# Fitting an antibody to a DUF2442 protein

How does an antibody cover greasy side chains that sit among charged ones? This site on a DUF2442 domain-containing protein from Pseudomonadota mixes methionine, leucine and proline with arginines and acids, which are costly to bury without a partner.

The target sequence: MHTHANAEEDRTPEIIPPITPSAPWRVREVEPRPQFRLWVRFNDGTEGDVDMAGLVRSSGAGVFAALRDEMLFRQVRLECGAVTWPGDLDLAPDAMYEAIKVHGEWVVE

The starting antibody Fv: VH: QVQLVQSGAEVKKPGESLKISCKGSGYTSTYDAIGWVRQKPGKGLEWVGIIFLDDGLTRYSPSFQGLVTFSADKSSSTAYLQWSSLQASDTAIYYCARGILGSPISGMEVWGQGTTVTVSS VL: QSVLTQPPSASGTPGQRVTISCSGGSSSIGKGYVNWYQQLPATAPKLLIYNNDRRASGVSDRFSGSKSGTSASLAISGLQSVDEADYFCAALDTSTAVILFGGGTKLTVL

The two are predicted to dock like this:
Amino acid sequence: MHTHANAEEDRTPEIIPPITPSAPWRVREVEPRPQFRLWVRFNDGTEGDVDMAGLVRSSGAGVFAALRDEMLFRQVRLECGAVTWPGDLDLAPDAMYEAIKVHGEWVVE
Amino acid sequence: QVQLVQSGAEVKKPGESLKISCKGSGYTSTYDAIGWVRQKPGKGLEWVGIIFLDDGLTRYSPSFQGLVTFSADKSSSTAYLQWSSLQASDTAIYYCARGILGSPISGMEVWGQGTTVTVSS
Amino acid sequence: QSVLTQPPSASGTPGQRVTISCSGGSSSIGKGYVNWYQQLPATAPKLLIYNNDRRASGVSDRFSGSKSGTSASLAISGLQSVDEADYFCAALDTSTAVILFGGGTKLTVL
Repeated sequence: MHTHANAEEDRTPEIIPPITPSAPWRVREVEPRPQFRLWVRFNDGTEGDVDMAGLVRSSGAGVFAALRDEMLFRQVRLECGAVTWPGDLDLAPDAMYEAIKVHGEWVVE
Repeated sequence: QVQLVQSGAEVKKPGESLKISCKGSGYTSTYDAIGWVRQKPGKGLEWVGIIFLDDGLTRYSPSFQGLVTFSADKSSSTAYLQWSSLQASDTAIYYCARGILGSPISGMEVWGQGTTVTVSS
Repeated sequence: QSVLTQPPSASGTPGQRVTISCSGGSSSIGKGYVNWYQQLPATAPKLLIYNNDRRASGVSDRFSGSKSGTSASLAISGLQSVDEADYFCAALDTSTAVILFGGGTKLTVL
């Protein structure tokens, strides 16, 4: 769910949580760290680390092999609540959210 | 609130060394990056390169590789640009800048006031 | 030496819409994100547009950016005399991990 859907107002008289136009698994902040790591915070305040070293260095890196250039890895940004890099590389925020919600981190393999 | 304050103007002769500074304040993080941009008199903007303050990782534009050196003092949030031997062609204004999304490449929202370097015999 | 190409000048009259073009390559504008800067005389540049089409904080909605293929465009609607300035595009070249700037466009408001 996108933040652009505009928040809906509360609808129930007693127990309606605020309308949630944005999904909790949308990333609100991202910061690159040395050694192919990220720190992220989600819309619901959940935060944790993403360790991409295994993926990026592996022979099975695929399109992520470009991120072996640490300077390109450091150009990480957010687009529509998803972690992205130049060249249209991104990480699925739902898998990231689930791992961080449960374990405080996501080791990407 | 985030500010970058650069060291004052410099008048130098060819062959002299120089180190200019860019001090940040209002940061919430130590992993930020500083970009350097040159503007020669009457000319456009040129990318000099980038340094990350947390671990000193750098990337220079090819035309500046070997001509300048970046450094940083993480504890004082200060980035430096230096020459070992200035040339007249180094005469320019040098800006430092930082980005909205942590990197200047994502957009240089905060700029220092610029340091004017004049190199003449 | 890779650079982005801009027209050296542009002009318009108050109230008009003006566009400034920026041409690059597949590894720069094609894959990278385009930023636009305004520079008033004797001042540091100011970020107008980032990430192709996002306005920086405090920038009037008269400014808009777009990208198609290896070209980008800055549009200024409702032109005002205060818009007279130099305008620069910039993009990351993903093959070298450095920023390329355009040569700049001097906008004159007649």

HC and LC mark the antibody's heavy and light chains, each numbered sequentially. All structures and outcomes here are computed, and none has been checked by experiment.

## The heavy-chain loops

What happens with Y to K at HC position 31 and R to T at HC position 59? The tyrosine grazes target E31, P32 and R33, while the arginine forms a salt bridge with target D69 and leans on M71. The pair is expected to hurt badly. No reliable binding pose emerges, so blaming the missing bridge is only a guess.

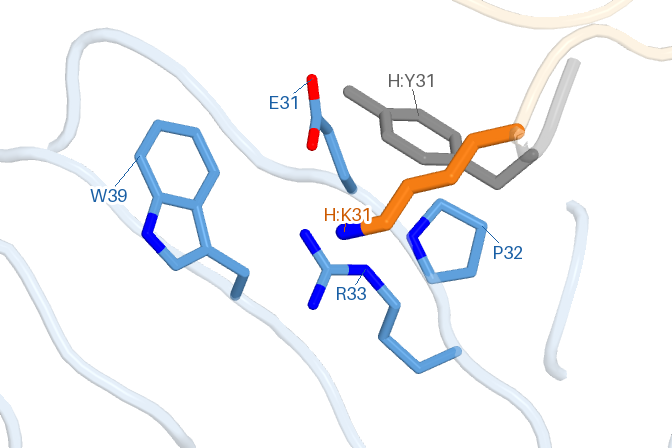
Y to K at HC position 31 is overlaid near target E31, P32 and R33, with the old side chain gray, the new orange and the target blue. The close-ups each come from a single predicted structure, whose polar contacts are dashed; some don't hold up in repeat predictions, and the text doesn't count them.

What about F to K at HC position 52 with S to N at HC position 103? The phenylalanine covers target M71 and R74, and the serine hydrogen-bonds to target Q75. Severe harm is expected here too. The model cannot place the antibody confidently, perhaps because lysine suits neither methionine nor arginine as a neighbor.

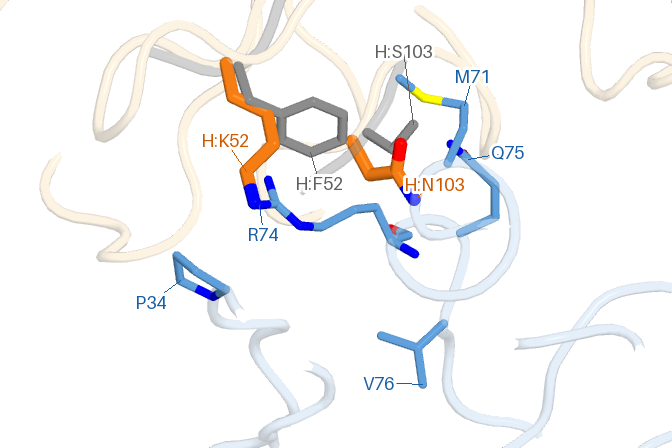
F to K at HC position 52 and S to N at HC position 103 are overlaid near target M71, R74 and Q75.

## Around the target helix

How do D to Y at HC position 54 and A to V at LC position 97 fare? The aspartate pairs with target R74, and the alanine touches target M71. Together they are expected to help, and this design becomes the current lead. The tyrosine rests on target P34, the valine adds target L72, and LC R54 gains a salt bridge to target E79. Broader nonpolar contact from either substitution could be responsible.

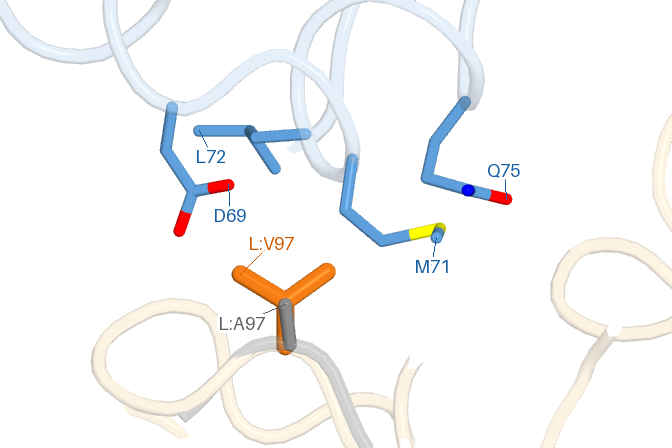
A to V at LC position 97 appears with target M71 and L72.

Is there room for Y to W at LC position 33 and L to Y at LC position 92? Both original residues touch target P86, and LC Y33 also meets target R77. The change is expected to hurt greatly. Those contacts survive and LC Y92 reaches target L72, but the antibody moves, suggesting crowding.

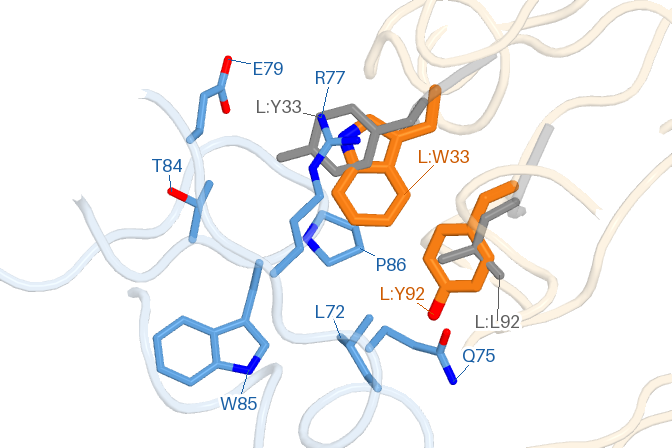
Y to W at LC position 33 and L to Y at LC position 92 appear with target L72, R77 and P86.

What follows from Y to R at HC position 54 and I to V at HC position 105? These residues lie against target P34 and Q75, respectively. Little difference is expected, so the current lead stands. Valine keeps its contact, arginine only brushes target R33, and LC R54 loses its bridge, which may therefore matter little.

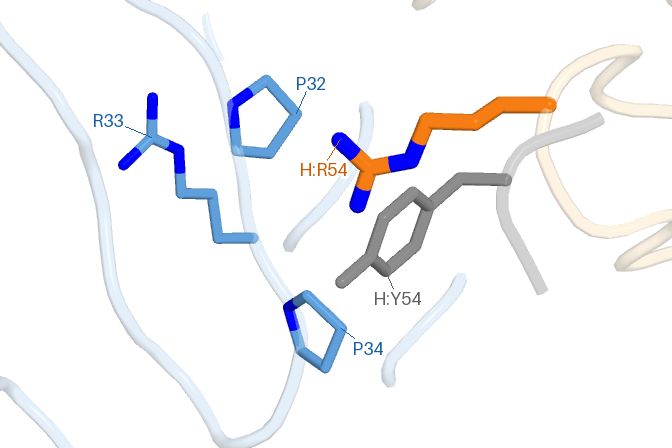
Y to R at HC position 54 appears with target P32, R33 and P34.

Can charges replace packing, with F to E at HC position 52 and L to K at HC position 57? Both original residues cover target M71 and R74, and the leucine also meets target E70. This is expected to hurt considerably. Glutamate bridges to target R74 and lysine to E70, but neither covers M71, the antibody shifts, and HC D55 loses its own bridge to target R74. The new pairs apparently cannot repay those losses.

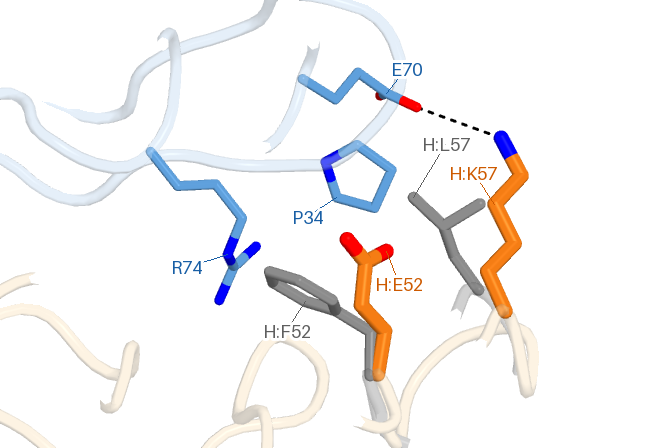
F to E at HC position 52 and L to K at HC position 57 appear with target E70 and R74.

## The light chain's third loop

What do I to V at HC position 105 and T to I at LC position 94 do? The old side chains touch target Q75 and P86, respectively. They are expected to help, and both substitutions join the current lead. The contact partners stay the same and offer no clear explanation, though isoleucine may suit proline's nonpolar ring better than threonine does.

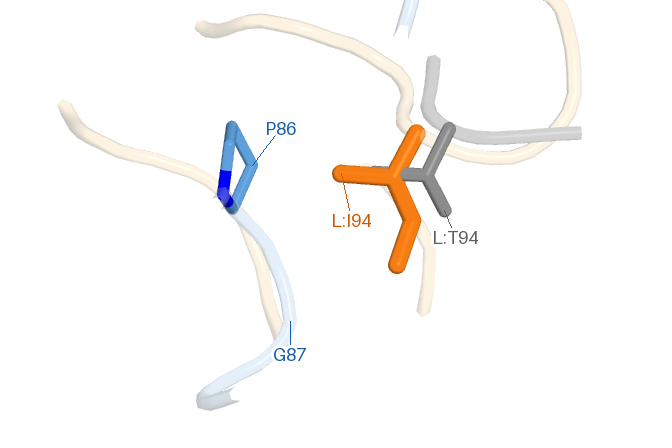
T to I at LC position 94 appears with target P86 and G87.

What if Y to I at HC position 31 accompanies V to Y at LC position 97? HC Y31 lies along target R33 and hydrogen-bonds to it, while the valine touches target M71 and L72. The combination is expected to hurt sharply. Isoleucine meets target P32 instead, and the new tyrosine trades target M71 for D69. Either loss could matter.

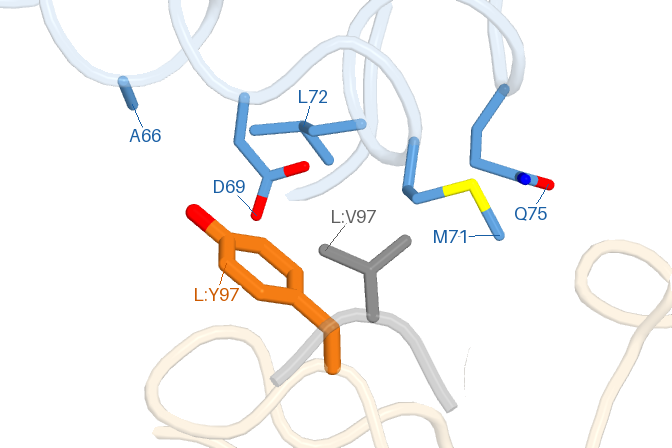
V to Y at LC position 97 appears with target D69, M71 and L72.

How about K to N at LC position 31 with V to W at LC position 97? The lysine skims target G87, and the valine covers target M71 and L72. Again, the design is expected to hurt badly. Asparagine finds no lasting partner, while tryptophan keeps valine's contacts and adds target D69 and Q75. Its bulk may explain why the antibody shifts and HC I50 leaves target M71.

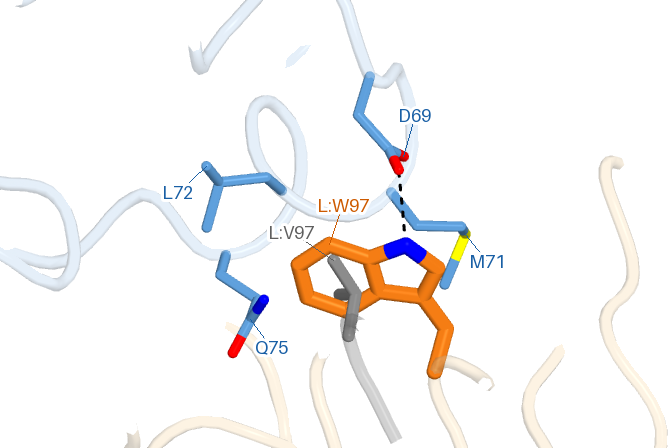
V to W at LC position 97 appears with target D69, M71, L72 and Q75.

And smaller residues, with L to G at HC position 101 and V to S at LC position 97? The leucine has no consistent partner, whereas the valine has target M71 and L72. This pair is expected to hurt. Glycine stays out of contact, and serine hydrogen-bonds to target D69 and keeps M71 but loses L72, possibly a poor trade.

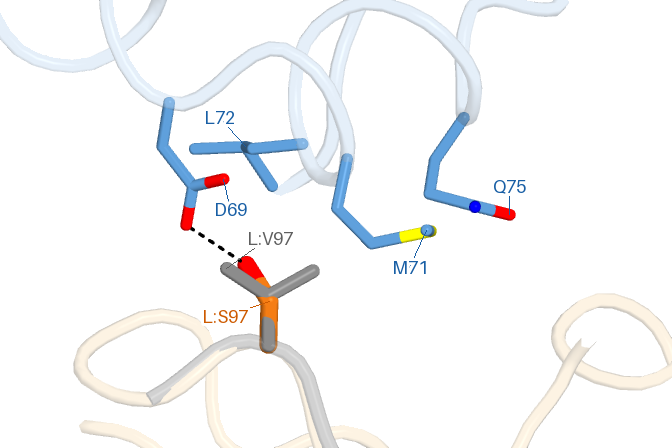
V to S at LC position 97 appears with target D69, M71 and L72.

## The heavy chain's third and second loops

What comes of G to I at HC position 99 and L to P at HC position 101? Neither original residue touches the target consistently. The substitutions are expected to help, and both enter the current lead. Proline settles on target P32, while isoleucine stays off the target. The antibody repositions, giving up HC S103 and V105 contacts with target Q75, but HC G102 gains a backbone hydrogen bond to target V76 and LC Y33 bonds to target E79. The pair may shape the loop to fit the target's backbone.

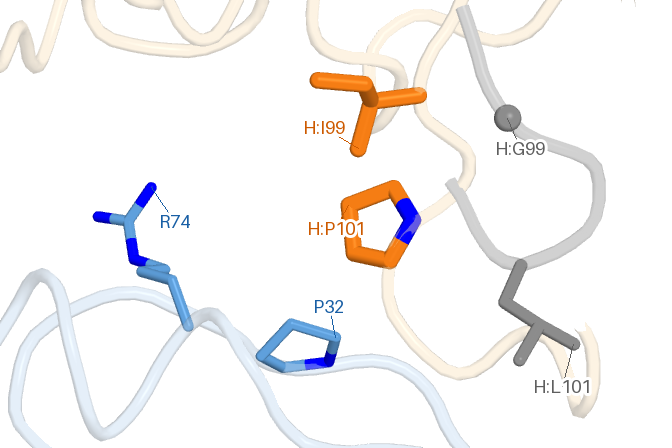
G to I at HC position 99 and L to P at HC position 101 appear with target P32 and R74.

Where do I to T at HC position 50 and L to I at HC position 57 take the design? Both original residues touch target M71, with the leucine also spanning E70 and R74. They are expected to hurt. Threonine scarcely reaches target M71 and isoleucine retains only R74, so thinner coverage of the methionine is a likely cause.

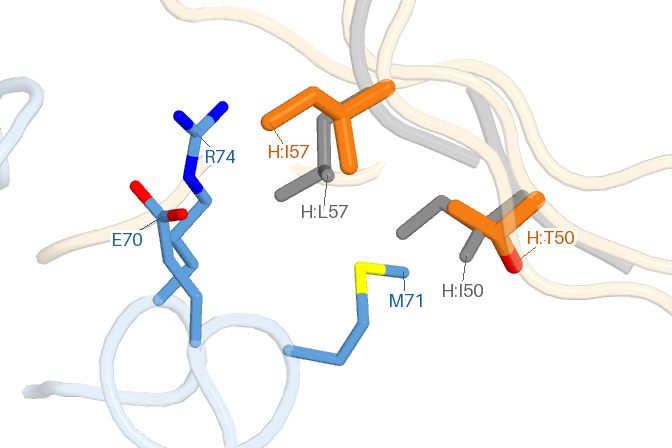
I to T at HC position 50 and L to I at HC position 57 appear with target E70, M71 and R74.

What about D to L at HC position 55 and L to F at HC position 57? The aspartate bridges to target R74 but sits near the similarly charged E70, while the leucine touches both and target M71. The result is expected to hurt severely. No dependable pose remains, possibly reflecting the lost bridge or the larger ring.

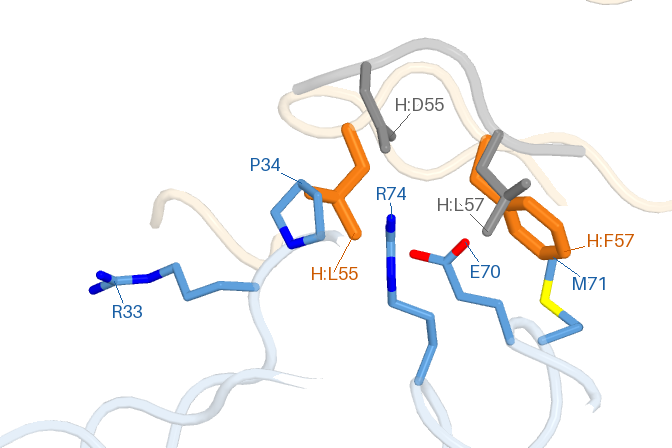
D to L at HC position 55 and L to F at HC position 57 are overlaid near target E70, M71 and R74.

How do L to N at HC position 57 and G to D at HC position 102 compare? The leucine spans target E70, M71 and R74, and the glycine bonds backbone to backbone with target V76 and L78. Substantial harm is expected. In the altered pose, asparagine merely grazes target E70 and aspartate has no stable partner. Lost packing or a disturbed backbone fit could explain it.

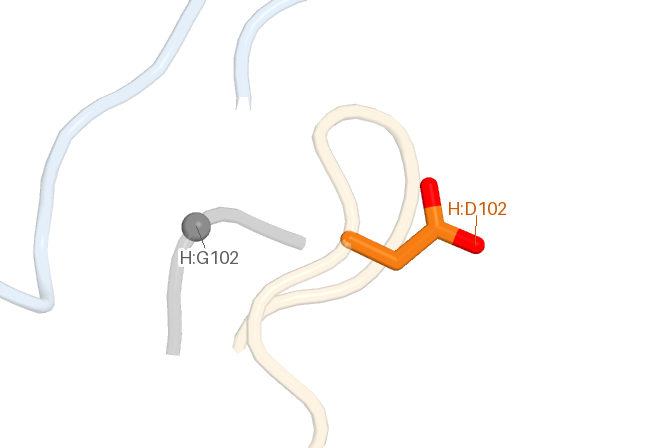
G to D at HC position 102 is shown with no target residue close enough to draw.

What happens with D to Y at HC position 55 and I to A at LC position 94? The aspartate pairs with target R74, and the isoleucine rests on target P86. These are expected to hurt greatly. The model finds no convincing placement, plausibly because a salt bridge and some packing are removed together.

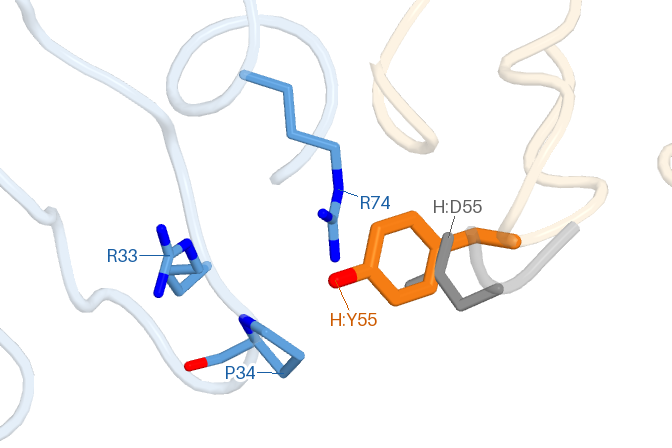
D to Y at HC position 55 appears with target R33, P34 and R74.

## The whole interface

The best design carries HC Y54, I99, P101 and V105 with LC I94 and V97. Its interface is confidently modelled, and it is predicted to bind far better than the starting antibody.

Its sequence: VH: QVQLVQSGAEVKKPGESLKISCKGSGYTSTYDAIGWVRQKPGKGLEWVGIIFLYDGLTRYSPSFQGLVTFSADKSSSTAYLQWSSLQASDTAIYYCARIIPGSPVSGMEVWGQGTTVTVSS VL: QSVLTQPPSASGTPGQRVTISCSGGSSSIGKGYVNWYQQLPATAPKLLIYNNDRRASGVSDRFSGSKSGTSASLAISGLQSVDEADYFCAALDISTVVILFGGGTKLTVL

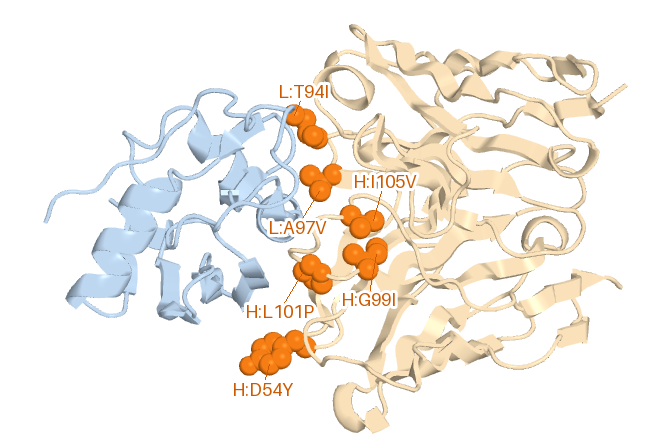
The whole complex shows the target in pale blue, the antibody in pale orange and the substituted side chains as orange spheres.

The predictions favor a nonpolar cradle for target M71, built from HC I50, F52 and L57 and a modestly sized LC V97 that also reaches target L72. Complementary charges border it, with HC D55 facing target R74 and HC R59 facing target D69.

Farther out, they favor nonpolar surfaces on the target's prolines: HC Y54 on P34, HC P101 on P32, and LC L92 and I94 on P86. Glycine at HC position 102 pairs with the target's backbone.

Because the substitutions come in pairs, individual roles remain inferences. Still, the predictions argue against polar replacements in the methionine cradle, large rings at LC positions 92 and 97, and giving up HC D55 or G102.